Interviewer: How does a nanobody grip a site that combines a proline-rich loop, exposed hydrophobic side chains and scattered charges? The target is a DUF4136 domain-containing protein from Terriglobus.

Target sequence: MRYPLNSKLALASTLSVLLFAATAGAQTPEPPAAPLPAALTSATKLFIGNAGDQENADCLRAYNSFYQGIGALSRFQLVADPNAADLVLELHYEISPGQSIASGQGSGGFRQFRVVLQDPHSHIVLWSLTERTNYAVRQKNRDKNLDETIAALVKDFDSLVSPQPVPPKNKSIIRH

Starting nanobody: EVQLVESGGGLVQAGGSLRLSCVASGIDFDRSLMAWYRQPPGNERDWVATIFKDTSLYADSVKGRFTVSRDNAKNTLYLQMNSLEPEDTATYYCWDRRNGVWGQGTLVTVSS

A model of the two together, with the target as the first chain:
């Protein structure tokens, strides 16, 4: 009884009692969650796309590392068809060349990876995550930097979509 | 132990601007999803803005007028409020999703 009752009873009991209880301040409305599109917090089936140049070795390495990193979170099913997904994650590799300015001081170009989180049917962008990566002349160092950047993106995604901790009883929040 | 402390509220004329601050302690600020809420007098708390890393969302009523930002070095969340209207009068709260913690609030009063 605890397992199914706890998950459903909390929703049903809270809504039923709180909607029409004229009772005074003993009622404890749940603190509102920060609004996020529901697909970000309820998704279980993910499609991971490579929006980068598939002939670019850095893009391919980054995509494979991202795919493996998301799979290692273990709570998602990775699907091969975006129409079967609850959420689409598209990995972009972005190169912004350095700005040459009249003072002769250019800002160094930067490279970054962006994960665009999309609704699979409307293609509306729900969220965007970015991490800059350090360029390296030697391939071994570039590979290390790419792997570290992708690991950071996986951590960012995990942090964004992880379930919230259940807050303590709402009495203290009402007294705010 | 997580603490959030808002400041920067006050009385301002319609059309004016204010910047609110929320100083956070005891959290991983870089990967915290944080939000601003407001509670107009006699009403429920309403969502205003959310920020996570470099991405933010806004309620339609404040879009284009309010900007949420953060300074990781100071563990501080900001809300820049421009073109203030009397309907923006409220107590403003910052909120940390990970711990479910609210700040104490800062009152903003917009006079016509």
């Amino acid at each position: 009884m605890r397992y199914p009752l706890n998950s459903k009873l909390a929703l049903a009991s809270t809504l039923s009692v709180l909607l029409f209880a004229a009772t005074a301040g003993a009622q404890t409305p749940e603190p509102p969650a920060a609004p996020l599109p529901a697909a970000l917090t309820s998704a279980t089936k993910l499609f991971i796309g490579n929006a980068g140049d598939q002939e670019n070795a850095d893009c391919l390495r980054a995509y494979n590392s991202f795919y493996q990193g998301i799979g290692a979170l273990s709570r998602f099913q990775l699907v091969a068809d975006p129409n079967a997904a609850d959420l689409v994650l598209e990995l972009h590799y972005e190169i912004s060349p350095g700005q040459s300015i009249a003072s002769g001081q250019g800002s160094g170009g930067f490279r970054q990876f962006r994960v665009v989180l999309q609704d699979p049917h409307s293609h509306i962008v729900l969220w965007s995550l970015t991490e800059r990566t350090n360029y390296a002349v030697r391939q071994k160092n570039r590979d290390k930097n790419l792997d570290e950047t992708i690991a950071a993106l996986v951590k960012d995604f995990d942090s964004l979509v992880s379930p919230q901790p259940v807050p303590p009883k709402n009495k203290s929040i009402i007294r705010h | 132990e997580v603490q959030l402390v808002e400041s920067g509220g006050g009385l301002v004329q319609a059309g004016g601007s204010l910047r609110l601050s929320c100083v956070a302690s005891g959290i991983d600020f870089d990967r915290s999803l944080m939000a601003w809420y407001r509670q107009p007098p006699g009403n429920e708390r309403d969502w205003v803005a959310t920020i996570f890393k470099d991405t933010s969302l806004y309620a339609d009523s404040v879009k284009g007028r309010f900007t949420v930002s953060r300074d990781n070095a100071k563990n501080t969340l900001y809300l820049q409020m421009n073109s203030l209207e009397p309907e923006d009068t409220a107590t403003y709260y910052c909120w940390d999703r990970r711990n479910g913690v609210w700040g104490q609030g800062t009152l903003v009063t917009v006079s016509s």

Designer: All structures and binding outcomes here are computed, with no laboratory measurement. Numbering is sequential along each chain, without an antibody scheme.

The binder's Phe52, in CDR2, lies against the target's Trp127, Leu129, Asp156, Ser159 and Leu160. Nearby, binder Arg31 and Lys53 form salt bridges, while framework residues Tyr37 and Trp47 meet the proline-rich loop. Each mutant is compared with the parent, the best design so far.

Interviewer: Characterise the outcome of Phe52Met + Trp95Leu.

Designer: Predicted binding is greatly impaired. In the parent, Phe52 covers the hydrophobic patch and CDR3's Trp95 rests against target Ala33 and Ala34. The mutant cannot be placed reliably. Both changes remove broad aromatic surfaces, and either could be responsible.

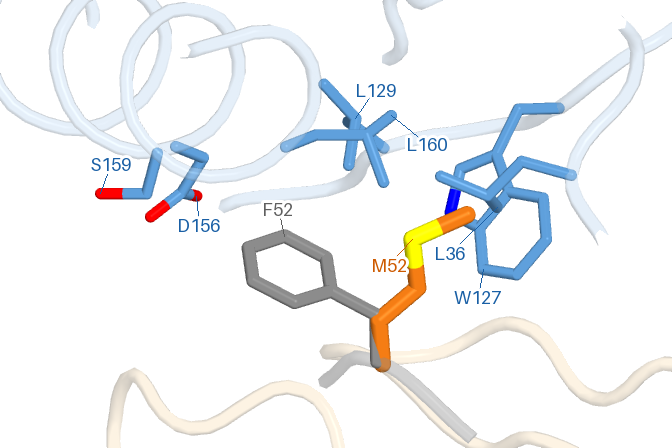
Phe52Met overlaid on the parent's pose near target Trp127, Leu129 and Leu160, with the old side chain gray, the new orange and target residues blue. Each close-up shows one of several predicted models, with close polar atoms joined by dashes; the discussion ignores those that don't recur across predictions.

Interviewer: Does Arg31Lys + Arg98Tyr impair binding?

Designer: Yes, severely, by prediction. CDR1's Arg31 pairs with target Asp156, while CDR3's Arg98 only grazes target Pro165. No dependable pose emerges. Lysine keeps the charge but lacks arginine's reach and forked hydrogen-bonding group, which may matter, though the tyrosine could equally be at fault.

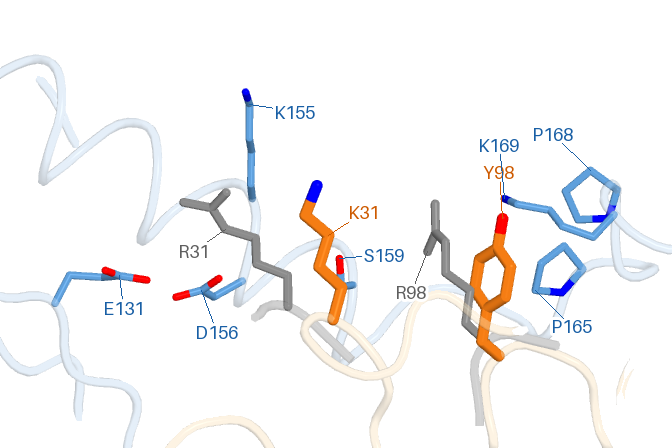
Arg31Lys + Arg98Tyr with target Lys155, Asp156 and Pro165.

Interviewer: True or false: Lys53Arg + Leu57Phe binds less tightly than the parent.

Designer: True, much less tightly in the model. In CDR2, Lys53 bridges target Glu131 and Asp156, and Leu57 leans on target Trp127. Neither replacement keeps a stable contact, the binder shifts, and its Phe52 leaves Trp127. The larger side chains may not fit.

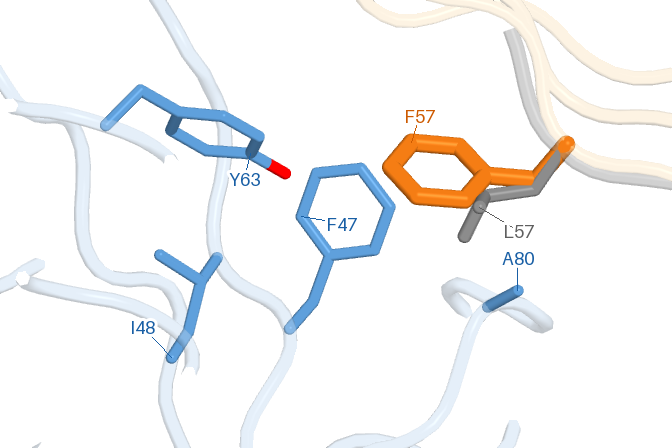
Leu57Phe near target Phe47, Ile48 and Tyr63, with the parent overlaid on the new pose.

Interviewer: Is Arg31Trp + Arg98Met a help, a hindrance or neither?

Designer: A major predicted hindrance, with no trustworthy pose. Tryptophan cannot reproduce Arg31's salt bridge to target Asp156. That seems a likelier cost than disturbing Arg98's slight touch on target Pro165, but the effects aren't separated.

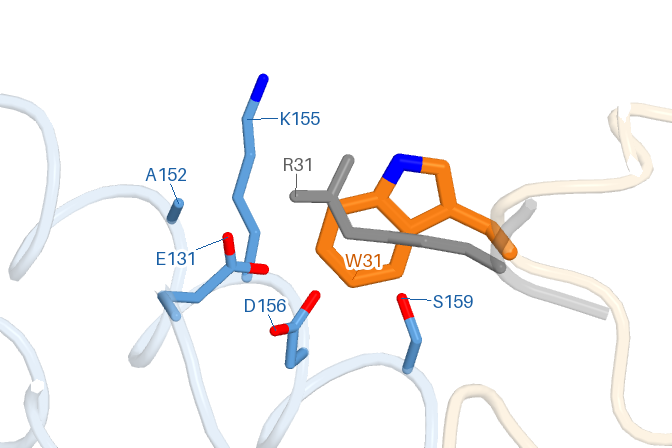
Arg31Trp overlaid on the parent's pose beside target Lys155, Asp156 and Ser159.

Interviewer: Where does Leu33Phe + Phe52Tyr stand relative to the parent?

Designer: Far behind in predicted binding, and its placement is uncertain. CDR1's Leu33 normally meets target Leu36, where a ring might crowd the interface. Tyrosine also brings a hydroxyl into Phe52's largely nonpolar surroundings, possibly without a hydrogen-bond partner.

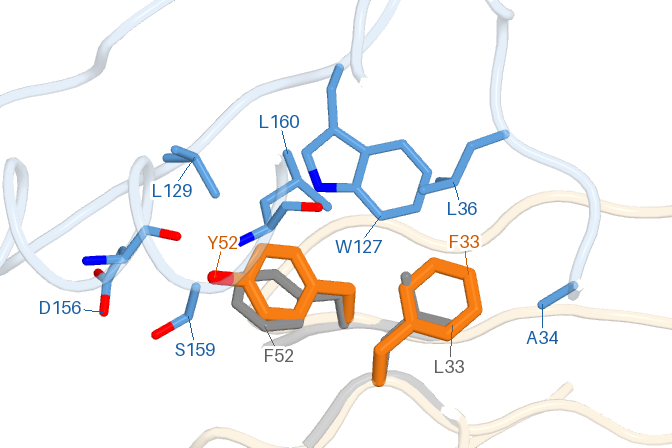
Leu33Phe + Phe52Tyr overlaid on the parent's pose near target Leu36, Trp127 and Leu160.

Interviewer: How would you describe Arg31Glu + Thr50Asn?

Designer: Computed binding falls sharply, and no convincing complex forms. Glutamate would face target Asp156 with a like charge, replacing attraction with repulsion. CDR2's Thr50 only brushes target Ala34, Pro35 and Trp127, so the asparagine's share is unclear.

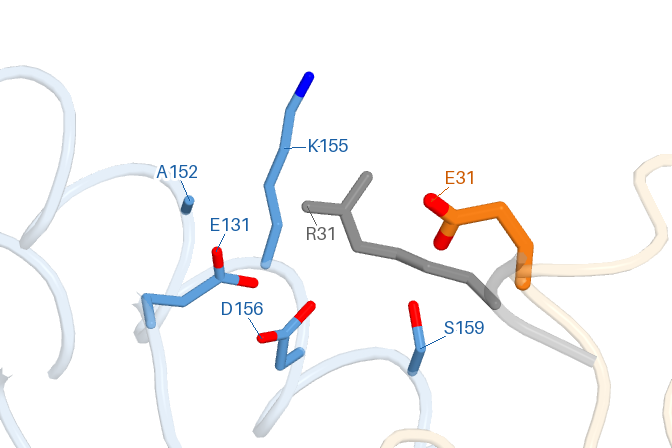
Arg31Glu overlaid on the parent's pose beside target Lys155 and Asp156.

Interviewer: Does Thr50Arg + Phe52Asn weaken binding?

Designer: Yes, the predicted loss is large, with no settled pose. Arginine puts a long, charged chain where Thr50 skims nonpolar target residues, and asparagine removes the ring covering target Trp127 and Leu160. Both look poorly suited to a greasy surface.

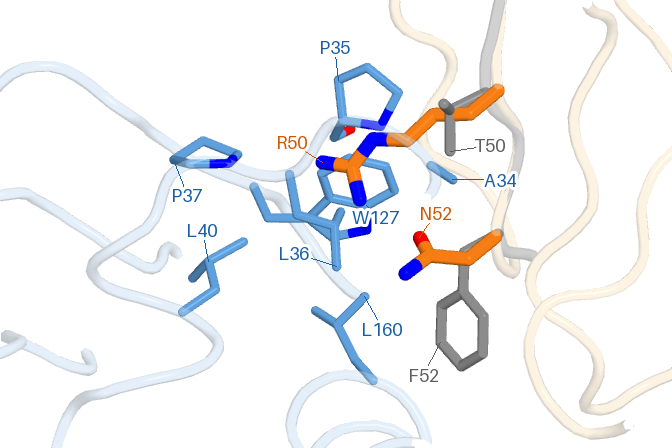
Thr50Arg + Phe52Asn overlaid on the parent's pose near target Pro35, Trp127 and Leu160.

Interviewer: True or false: Lys53Asp + Asp54Ser loosens the parent's grip.

Designer: True, drastically so in the prediction, which finds no reliable arrangement. Aspartate would put a negative charge beside target Glu131 and Asp156, Lys53's former partners. The binder's Asp54 has only marginal contact with target Thr130, making the charge reversal the likelier cause.

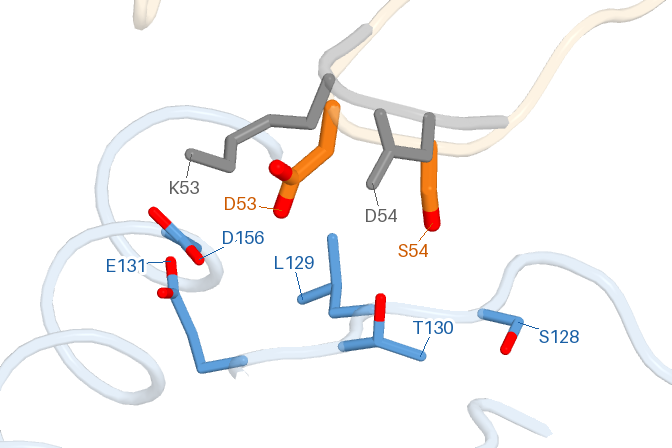
Lys53Asp + Asp54Ser overlaid on the parent's pose near target Thr130, Glu131 and Asp156.

Interviewer: What is your verdict on Leu33Val + Thr55Ser?

Designer: A predicted help, so this becomes the parent. Val33 keeps the contact with target Leu36 and adds Leu160. In CDR2, Ser55 preserves threonine's contact with target Trp127 and its hydrogen bond to the Ser128 backbone.

The binder's Thr50 now rests against target Pro35, and Leu57 reaches Pro37. Binder Arg97 trades a hydrogen bond with the target backbone at Ser159 for one at Ser162. Smaller side chains may let the surfaces settle together, though neither change earns the credit alone.

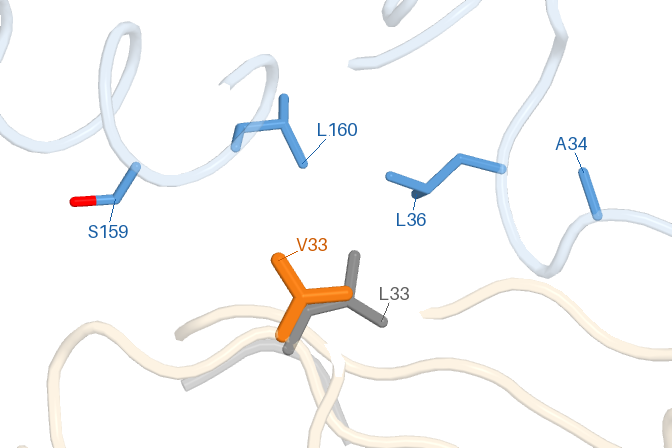
Leu33Val with target Leu36 and Leu160.

Interviewer: Where does Val33His + Asn99Asp stand against that parent?

Designer: Far behind, as modelled, with no credible pose. Histidine is larger and more polar than valine, plausibly a poor match for target Leu36 and Leu160. CDR3's Asn99 scarcely reaches target Pro165, but the charge added there could contribute.

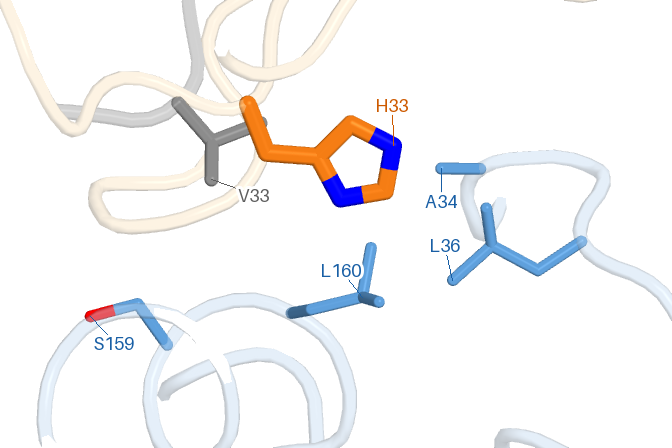
Val33His with target Leu36 and Leu160.

Interviewer: Characterise Val33Leu + Ser55Gly.

Designer: Predicted binding is badly impaired and the pose unresolved. Restoring leucine may undo valine's fit against target Leu160, yet the starting design accommodates leucine. Suspicion therefore also falls on glycine, which removes the side chain beside target Trp127 and may make CDR2 too flexible.

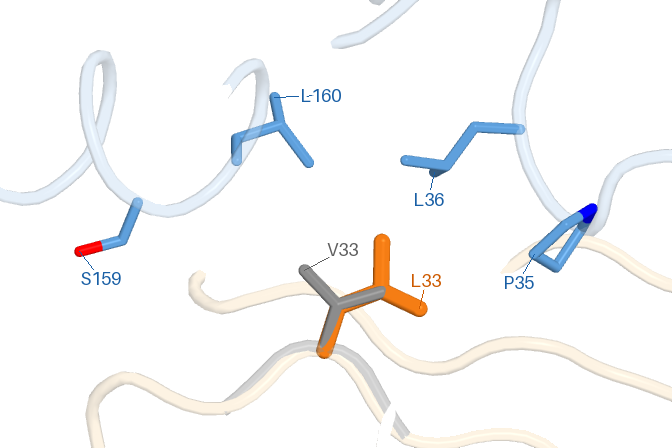
Val33Leu overlaid on the parent's pose near target Leu36 and Leu160.

Interviewer: Does Ala35Phe + Arg98His impair binding?

Designer: Yes, it is predicted to. In CDR1, Phe35 presses against target Pro35, which alanine only grazes. His98 hydrogen-bonds to the target's Ser159 backbone, whereas arginine merely skims Pro165. But the binder moves: Val33 loses target Leu36, and Thr50 and Trp95 lose target Pro35. The new contacts apparently fail to repay those losses.

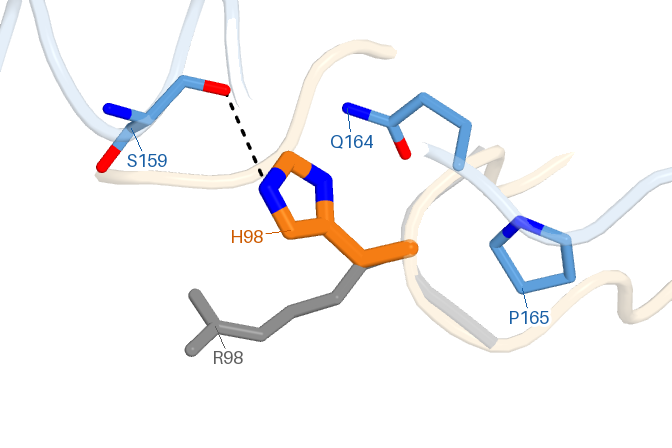
Arg98His near target Ser159, Gln164 and Pro165, with the parent overlaid on the new pose.

Interviewer: True or false: Arg31Tyr + Lys53Tyr binds less tightly than the parent.

Designer: True, with a steep computed drop and no dependable pose. Replacing Arg31 removes a like charge near target Lys155, but together the tyrosines give up the salt bridges to target Asp156 and Glu131, probably the greater cost.

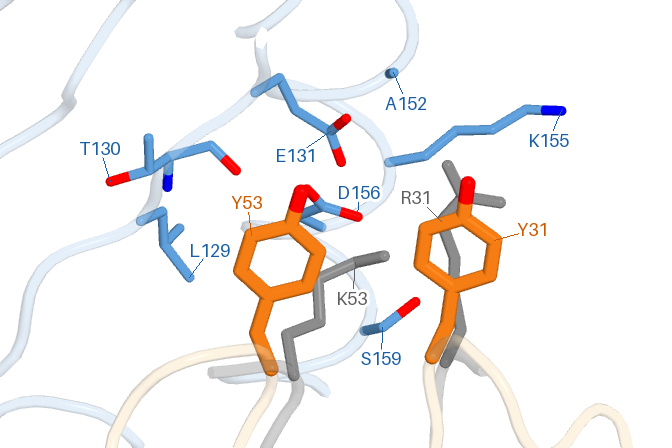
Arg31Tyr + Lys53Tyr overlaid on the parent's pose near target Glu131, Lys155 and Asp156.

Interviewer: Is Ser55Asn + Gly100Arg a help, a hindrance or neither?

Designer: A help to predicted binding, and it becomes the parent. CDR3's Gly100 has no lasting target contact, whereas arginine forms a salt bridge with target Glu30 and lies along Gln164. Asn55 stays against target Trp127 but drops the hydrogen bond to Ser128. Binder Arg45 gains target Pro32, while Trp95 loses target Pro35. The new salt bridge is an appealing explanation, although it is never tested alone.

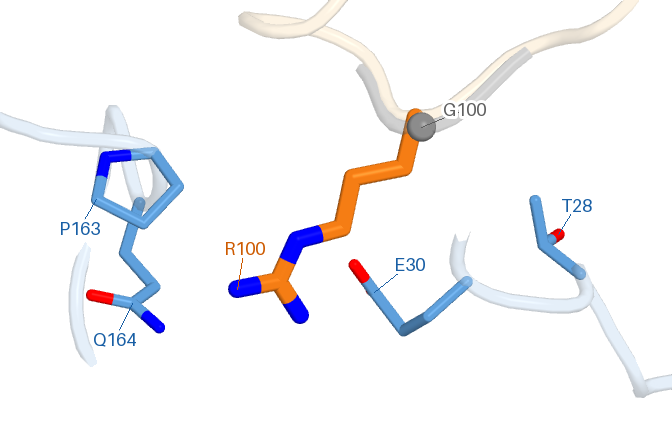
Gly100Arg near target Glu30 and Gln164, with the parent overlaid on the new pose.

Interviewer: Where does Ile51Val + Phe52Met stand?

Designer: Far behind the parent in the prediction, without a reliable placement. The binder's Ile51 makes no persistent target contact, though it may support CDR2. Methionine at 52 again accompanies a large loss, suggesting that a flexible chain cannot replace the flat ring against target Trp127 and Leu129.

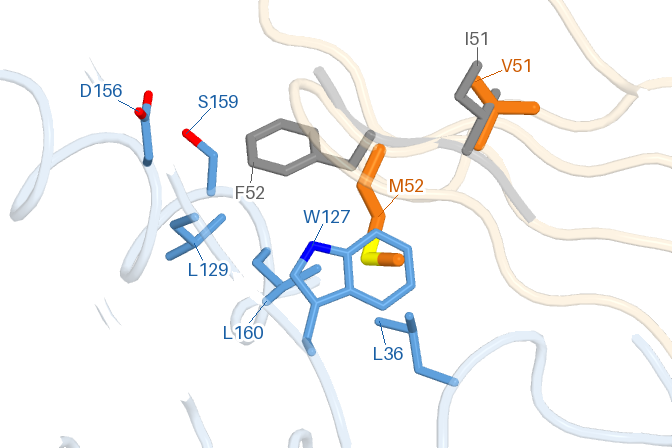
Ile51Val + Phe52Met overlaid on the parent's pose near target Trp127, Leu129 and Leu160.

Interviewer: What is the outcome of Leu57Tyr + Arg100Tyr?

Designer: Modelled binding is much weaker. Tyr57 keeps target Pro37 but exchanges Trp127 for Leu36. Tyr100 touches target Pro167, giving up Gln164 and the Glu30 salt bridge. The pose shifts, and the binder's Tyr37, Arg45 and Trp95 lose contacts along the proline-rich loop. Either change could start that slippage.

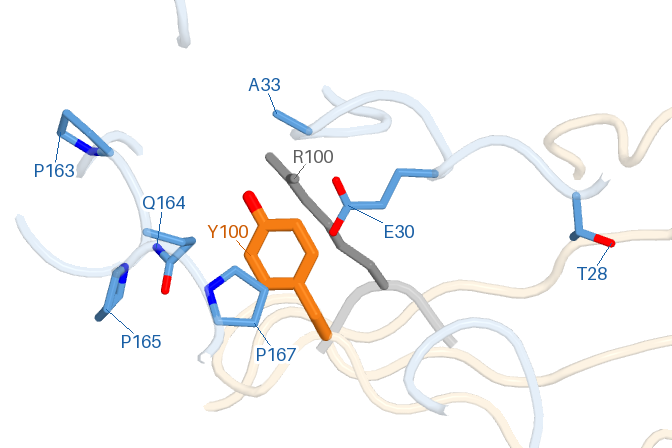
Arg100Tyr with target Glu30, Gln164 and Pro167.

Interviewer: Which design comes out best overall?

Designer: The one carrying Leu33Val + Thr55Asn + Gly100Arg relative to the start. It is predicted to bind better, and its interface is modelled with confidence.

Final nanobody: EVQLVESGGGLVQAGGSLRLSCVASGIDFDRSVMAWYRQPPGNERDWVATIFKDNSLYADSVKGRFTVSRDNAKNTLYLQMNSLEPEDTATYYCWDRRNRVWGQGTLVTVSS

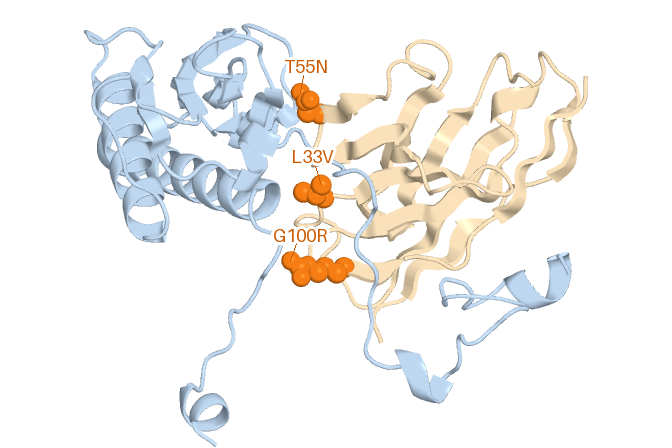
The final complex, with the target pale blue, the binder pale orange and the side chains that differ from the start as orange spheres.

Interviewer: What does this target want from a binder?

Designer: The predictions favor phenylalanine at binder position 52, covering target Trp127, Leu129 and Leu160, with compact valine at 33 and leucine at 57 alongside. Position 55 accepts a small polar side chain against Trp127.

They also favor positive charges facing the target's acids: Arg31 at Asp156, Lys53 at Glu131 and Asp156, and Arg100 at Glu30. The binder's Tyr37, Arg45, Trp47, Thr50, Trp95 and Trp102 hold the proline-rich loop, while Arg97 hydrogen-bonds to the target backbone at Leu160 and Ser162.

They argue against removing those charges, replacing Phe52, or adding bulk at 33, 35, 50 or 57. Even conservative swaps appear in mutants that fare poorly. Because every mutant pairs its changes, these preferences for individual positions remain inferences.